Scientist: The binder covers a mostly helical surface of a gene transfer agent family protein from Hyphomicrobiales, where hydrophobic side chains lie among charged ones.

The target sequence is: MAGFDARVTIPWADGDHVFRLALDQLLELQDKTDAGPMELMVRLRGQRWRVQDLRETIRLGLIGGGKPPAEALVLVRRYVDGRPLLESIPVALEIIVAALTMPEDAGGGKVAAEMETGASPPPPSTDAAPSSGLGPTPSEQ

The starting minibinder, 79 residues long, is: HLSKKEKKEIERKRKIKNIRSRLKRVTKVVTQSLIEDIKEIIKNGEGIKKIIEAIADFLFLMSLVLTHLLKLLIAALNM

Co-folded model of the target and the binder:
Amino acid sequence: MAGFDARVTIPWADGDHVFRLALDQLLELQDKTDAGPMELMVRLRGQRWRVQDLRETIRLGLIGGGKPPAEALVLVRRYVDGRPLLESIPVALEIIVAALTMPEDAGGGKVAAEMETGASPPPPSTDAAPSSGLGPTPSEQ
Amino acid sequence: HLSKKEKKEIERKRKIKNIRSRLKRVTKVVTQSLIEDIKEIIKNGEGIKKIIEAIADFLFLMSLVLTHLLKLLIAALNM
Repeated sequence: MAGFDARVTIPWADGDHVFRLALDQLLELQDKTDAGPMELMVRLRGQRWRVQDLRETIRLGLIGGGKPPAEALVLVRRYVDGRPLLESIPVALEIIVAALTMPEDAGGGKVAAEMETGASPPPPSTDAAPSSGLGPTPSEQ
Repeated sequence: HLSKKEKKEIERKRKIKNIRSRLKRVTKVVTQSLIEDIKEIIKNGEGIKKIIEAIADFLFLMSLVLTHLLKLLIAALNM
């Protein structure tokens, strides 16, 4: 999974923004919405989404994409809270899809077509424990 | 040396390709999710009304996605 990092760049609000739901953002999103990312996608498809499902996906996606938390909050207040909620659905959906699947043009062909063939997206083994200089991988204990 | 007009055309084509790729990706994921839901509805014997509702909800979500992406496409064509 060398090329997967859950990052997507979307024209939104006042320009192009990078979104990414890394593990920390996914855990907080799950806490704030009481739903995992697949459940959030199902809520969006079934028209059973809540305001926080949209708002927190976008806010945490901005933070995981590199925006400072205060700046992410300003953008969300202006362009989610201040706009009709249906406008936020396509963006929130793309952010969630980016966390669940490989990009269409990623190497390895149609891996996303197999979608969860064995399981949910695997956590990257190189991610949360970049090290151990002792900065070890999880397998080191 | 590319003219200003040629640079705009390259950028327009790039935006159109990006829009098509994003639509394909989202459509694939949401469609696969719908298929799994329909399989579960059939397996549980829940009836045709639940299937129709699932399809209707899917079509509504896709209409929002298509409307958004078509507006971006129109903006790119007007560059």

Colleague: Two binder helices lie against target I89, P90, L93 and V97, with salt bridges to target R45, E94 and E104. All structures and outcomes here come from comparing computed models, not from measurement.

Scientist: Does the binder mutation L34->M make the association less stable?

Colleague: No, predicted stability is about the same, so the starting design remains the incumbent, our best so far. On helix 1, leucine only grazes target R45. Methionine rests against it, but contacts with target M41 and Q47 lapse elsewhere.

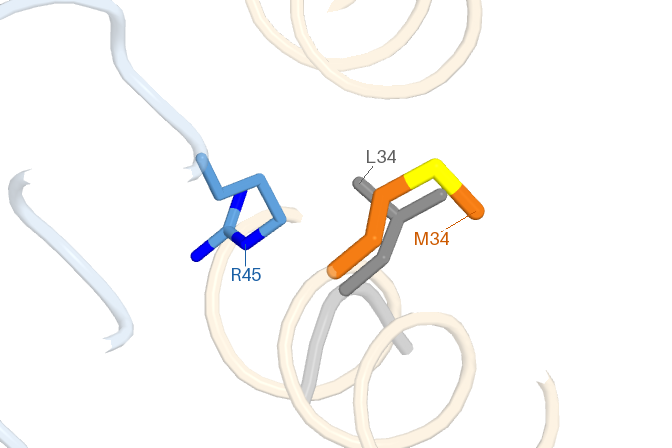
L34->M beside target R45, with the old side chain gray, the new one orange and target residues blue. The close-ups each come from a single predicted structure, whose polar contacts are dashed; a bond that most other predictions lack is treated as absent in the text.

Scientist: Does V30->W impair binding?

Colleague: Yes, predicted binding is severely impaired. This helix 1 valine nestles against target R45 and L93, and the mutant cannot be placed reliably. Tryptophan is probably too bulky for that space.

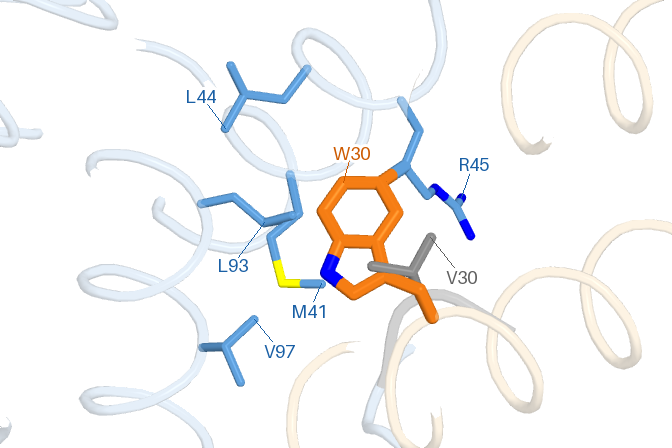
V30->W with target M41, L44, R45, L93 and V97.

Scientist: How does L61->P alter the interaction?

Colleague: The modelled interaction is greatly diminished. Leucine on helix 2 contacts target R45 and L93. Proline exchanges L93 for Q47, and binder D57 loses its hydrogen bond to that glutamine. Binder V65 reaches target P90, but proline, lacking a backbone NH, may also strain the helix.

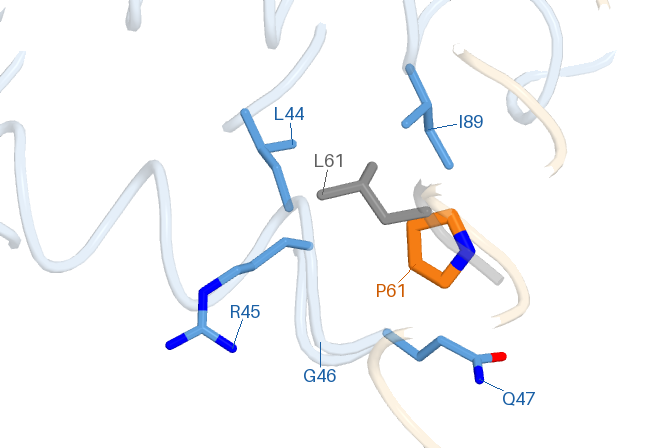
L61->P near target R45, Q47 and I89, with the old binder laid onto the new pose.

Scientist: Tell me plainly whether R25->M helps or harms.

Colleague: Neither, really, in the prediction. Arginine on helix 1 lies along target V97, A98, P103 and E104 and hydrogen-bonds to T101. Methionine touches only T101, and the binder shifts. The contacts don't explain why so much can be lost without penalty.

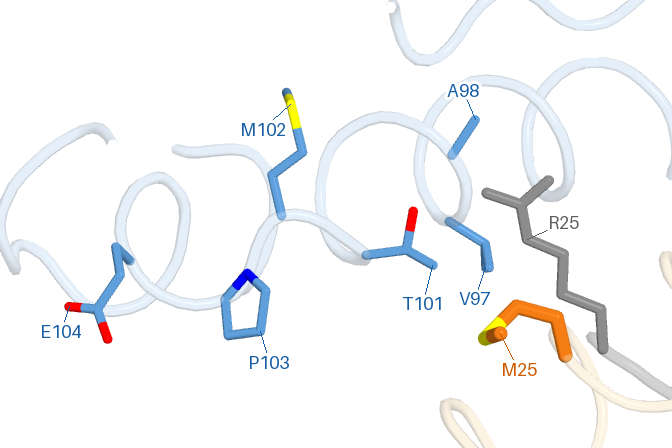
R25->M with target V97, A98, T101, P103 and E104.

Scientist: Would E53->K be worth keeping?

Colleague: Yes, predicted binding improves, and this mutant becomes the incumbent. The helix 2 glutamate has no lasting target contact, and lysine merely brushes target G46. The charge reversal may suit the overall electrostatics, but that is an inference.

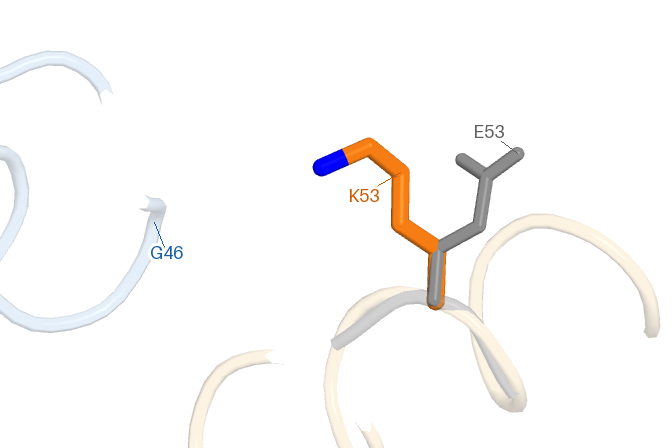
E53->K near target G46, with the old binder laid onto the new pose.

Scientist: Does adding S33->Q make the association less stable?

Colleague: Yes, it is predicted to be less stable, so serine stays. From helix 1, serine touches target M41 and hydrogen-bonds to R45. Glutamine still bonds to R45 but loses M41, and the binder moves, perhaps to accommodate the longer side chain.

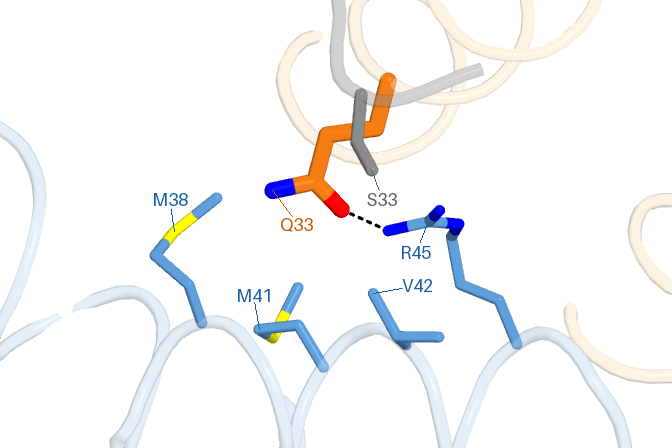
S33->Q with target M38, M41, V42 and R45.

Scientist: Does I41->K impair binding?

Colleague: No, it improves predicted binding and joins E53->K in the incumbent. Neither residue at this helix 1 position touches the target consistently. The binder settles differently, but direct contacts don't account for the gain.

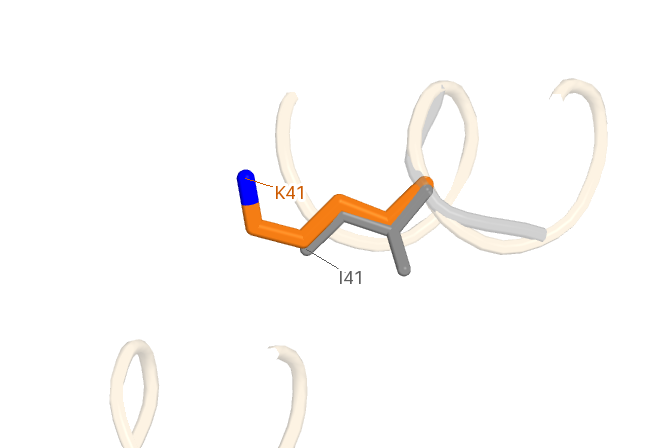
I41->K, with the old binder laid onto the new pose and no target residue close enough to draw.

Scientist: How does L72->Q alter the interaction?

Colleague: The modelled interaction is greatly enhanced, and this mutation is carried forward too. Both side chains reach from helix 2 to P11 on a target strand. The gains lie elsewhere: binder K15 forms a salt bridge with target D16, binder R22 meets target I10, and binder H68 hydrogen-bonds to target E94. A polar residue here may let the binder sit better against the strand.

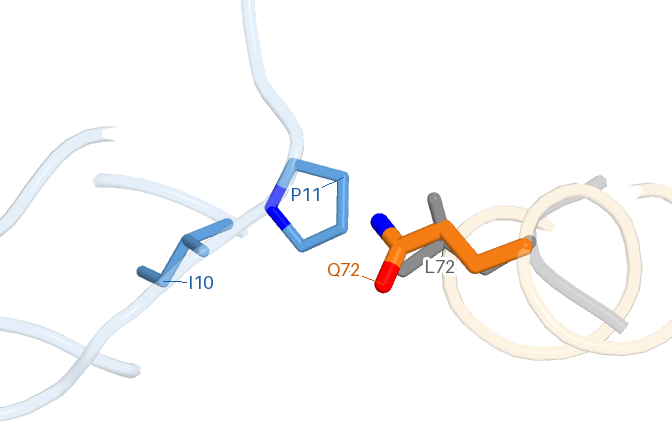
L72->Q beside target I10 and P11.

Scientist: Plainly, does K28->I help or harm?

Colleague: Neither, by prediction. This helix 1 lysine pairs with target E104 in the starting design, but has no regular partner in the incumbent. Isoleucine finds none either, so there is apparently little to lose.

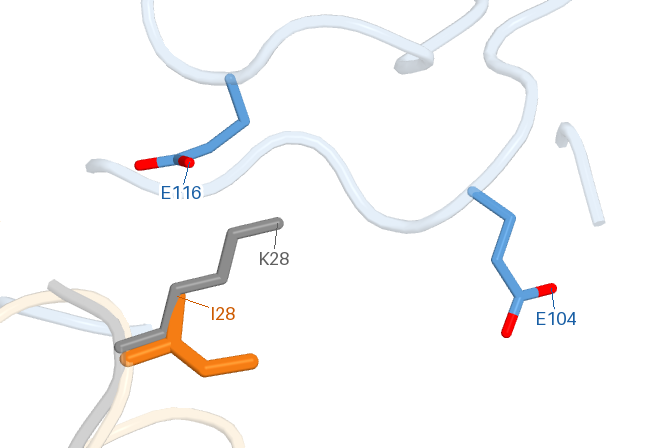
K28->I with target E104 and E116.

Scientist: Would V29->S be worth adopting?

Colleague: Not especially; computed binding barely changes. Valine on helix 1 touches target V97 and T101, while the smaller, polar serine retains only V97. Binder V26 also parts from target V97, and binder S33 from target M41, at no evident cost.

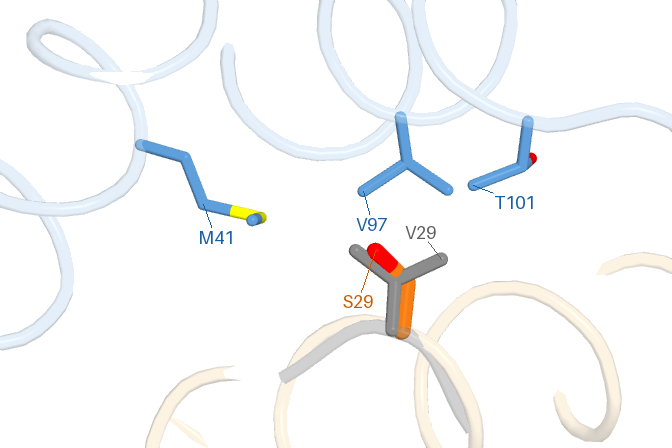
V29->S with target M41, V97 and T101.

Scientist: Does S21->H destabilize the association?

Colleague: No, expected stability is about the same. Serine on helix 1 hardly reaches target E104, whereas histidine lies against it. Binder R25 meanwhile loses hydrogen bonds to target A98 and the T101 side chain, possibly offsetting the gain.

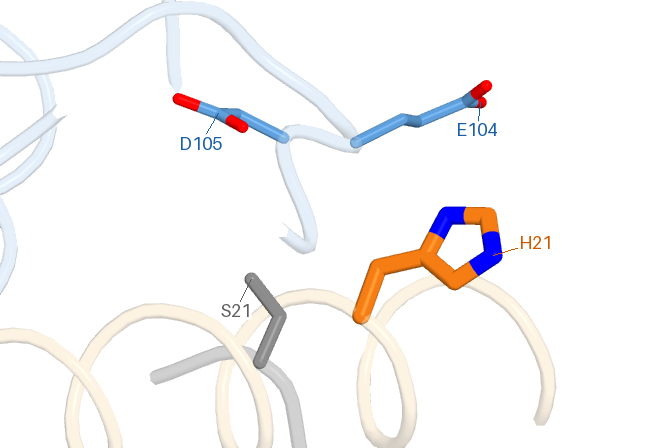
S21->H near target E104 and D105.

Scientist: Does R25->L impair binding?

Colleague: No; predicted binding is left intact. Leucine gives up arginine's hydrogen bonds to target A98 and T101 but sits against V97 and T101. Together with the methionine mutant, this suggests that nonpolar contact is enough here.

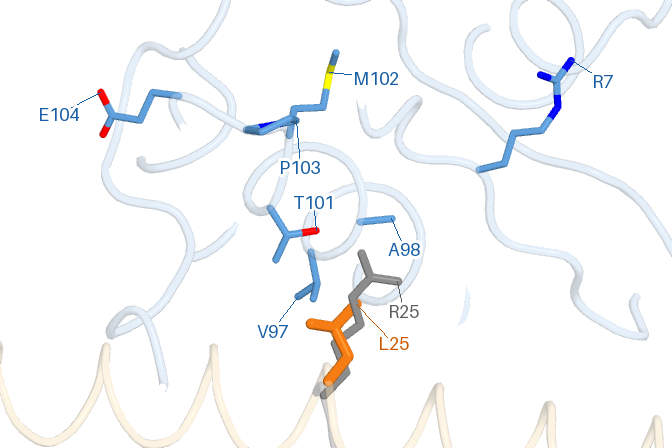
R25->L with target V97, A98, T101 and P103.

Scientist: What does D57->N do to the interaction?

Colleague: It leaves the modelled strength essentially unaltered. Both residues lie on helix 2 against target loop residues G46 and Q47. Asparagine's amide adds a hydrogen bond to the G46 backbone without clear benefit, and the negative charge seems dispensable.

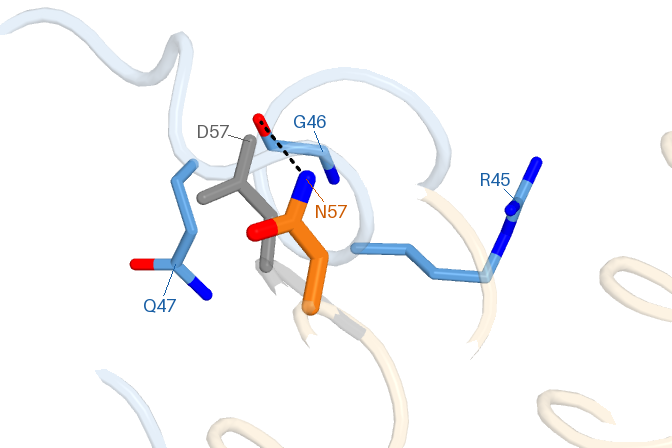
D57->N beside target R45, G46 and Q47.

Scientist: Does K24->R help or harm?

Colleague: Neither, really, as predicted binding goes. Lysine on helix 1 leans on target E104, while arginine keeps the charge but settles on no partner. That contact probably contributes little.

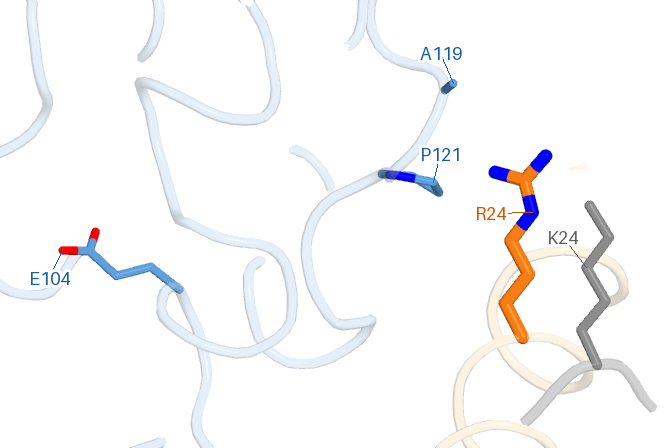
K24->R with target E104, A119 and P121.

Scientist: If F60->Y were adopted, would it be worth keeping?

Colleague: Not especially; predicted binding hardly moves. Either ring on helix 2 rests on target Q47, and tyrosine's hydroxyl gains no hydrogen bond to the target. Binder R25 loses its bond to the backbone of target A98.

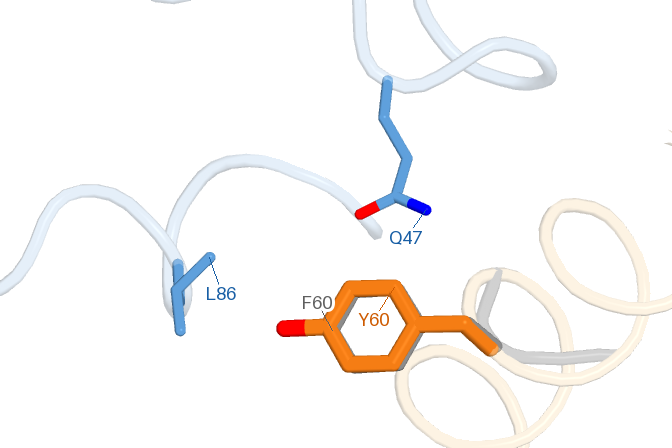
F60->Y with target Q47 and L86.

Scientist: Does K28->R make the association less stable?

Colleague: No, computed stability is much the same. Unlike the unengaged lysine, arginine hydrogen-bonds to the backbone of target M102. A bond to this loop may do little more than replace one to water.

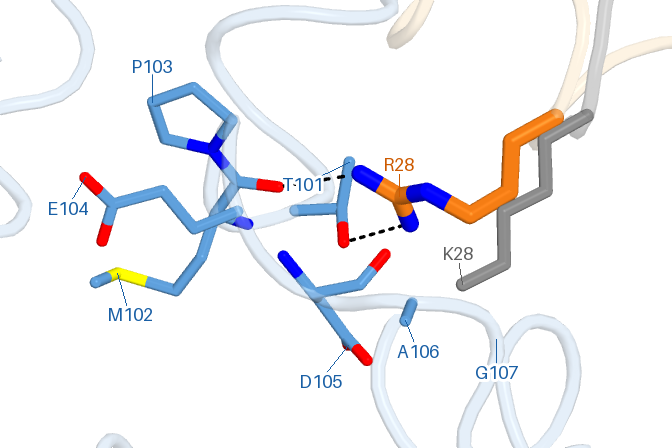
K28->R beside target residues T101 through G107.

Scientist: Does S33->D impair binding?

Colleague: No; predicted binding holds about level. Aspartate keeps serine's contacts with target M41 and R45 and replaces the hydrogen bond to R45 with a salt bridge, while binder L34 also meets that arginine. The cost of stripping water from the charges may cancel the benefit. Unlike glutamine, aspartate seems short enough to fit.

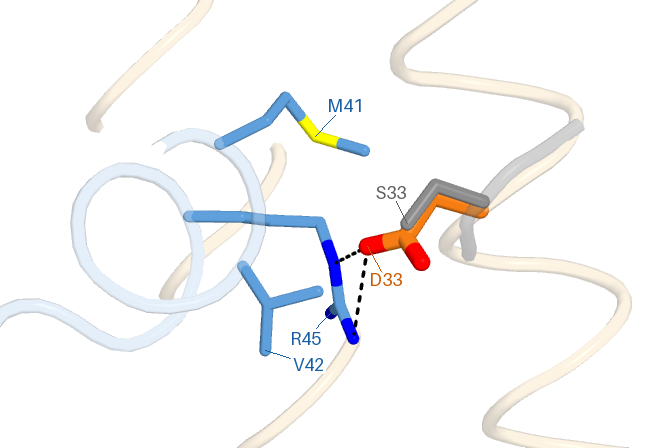
S33->D with target M41, V42 and R45.

Scientist: Which design ranks best overall?

Colleague: The incumbent carrying I41->K/E53->K/L72->Q. It is predicted to bind far better than the start, with a confidently modelled interface.

Its sequence is: HLSKKEKKEIERKRKIKNIRSRLKRVTKVVTQSLIEDIKEKIKNGEGIKKIIKAIADFLFLMSLVLTHLLKQLIAALNM

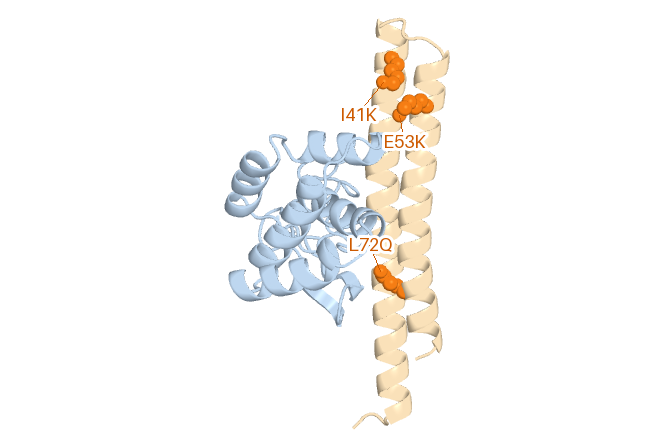
The whole final complex, target pale blue and binder pale orange, with the side chains of I41->K/E53->K/L72->Q as orange spheres.

Scientist: So what does this target want from a binder?

Colleague: The predictions favor aliphatic side chains at binder V30 and L61, against target R45 and L93, and a short polar residue, serine or aspartate, at binder position 33. Around these, binder V26 and L64 cover hydrophobic surface, binder H68 hydrogen-bonds to target E94, and binder K15, R22 and D37 pair with target D16, E94 and R45 respectively, though no mutant tests those positions.

At the binder's margins, the predictions favor glutamine at 72 and lysines at 41 and 53, apparently through indirect effects. They are indifferent to the substitutions tried at 21, 24, 25, 28, 29, 34, 57 and 60, even when a hydrogen bond is added. They argue against tryptophan's bulk at 30, proline within the helix at 61 and the longer glutamine at 33.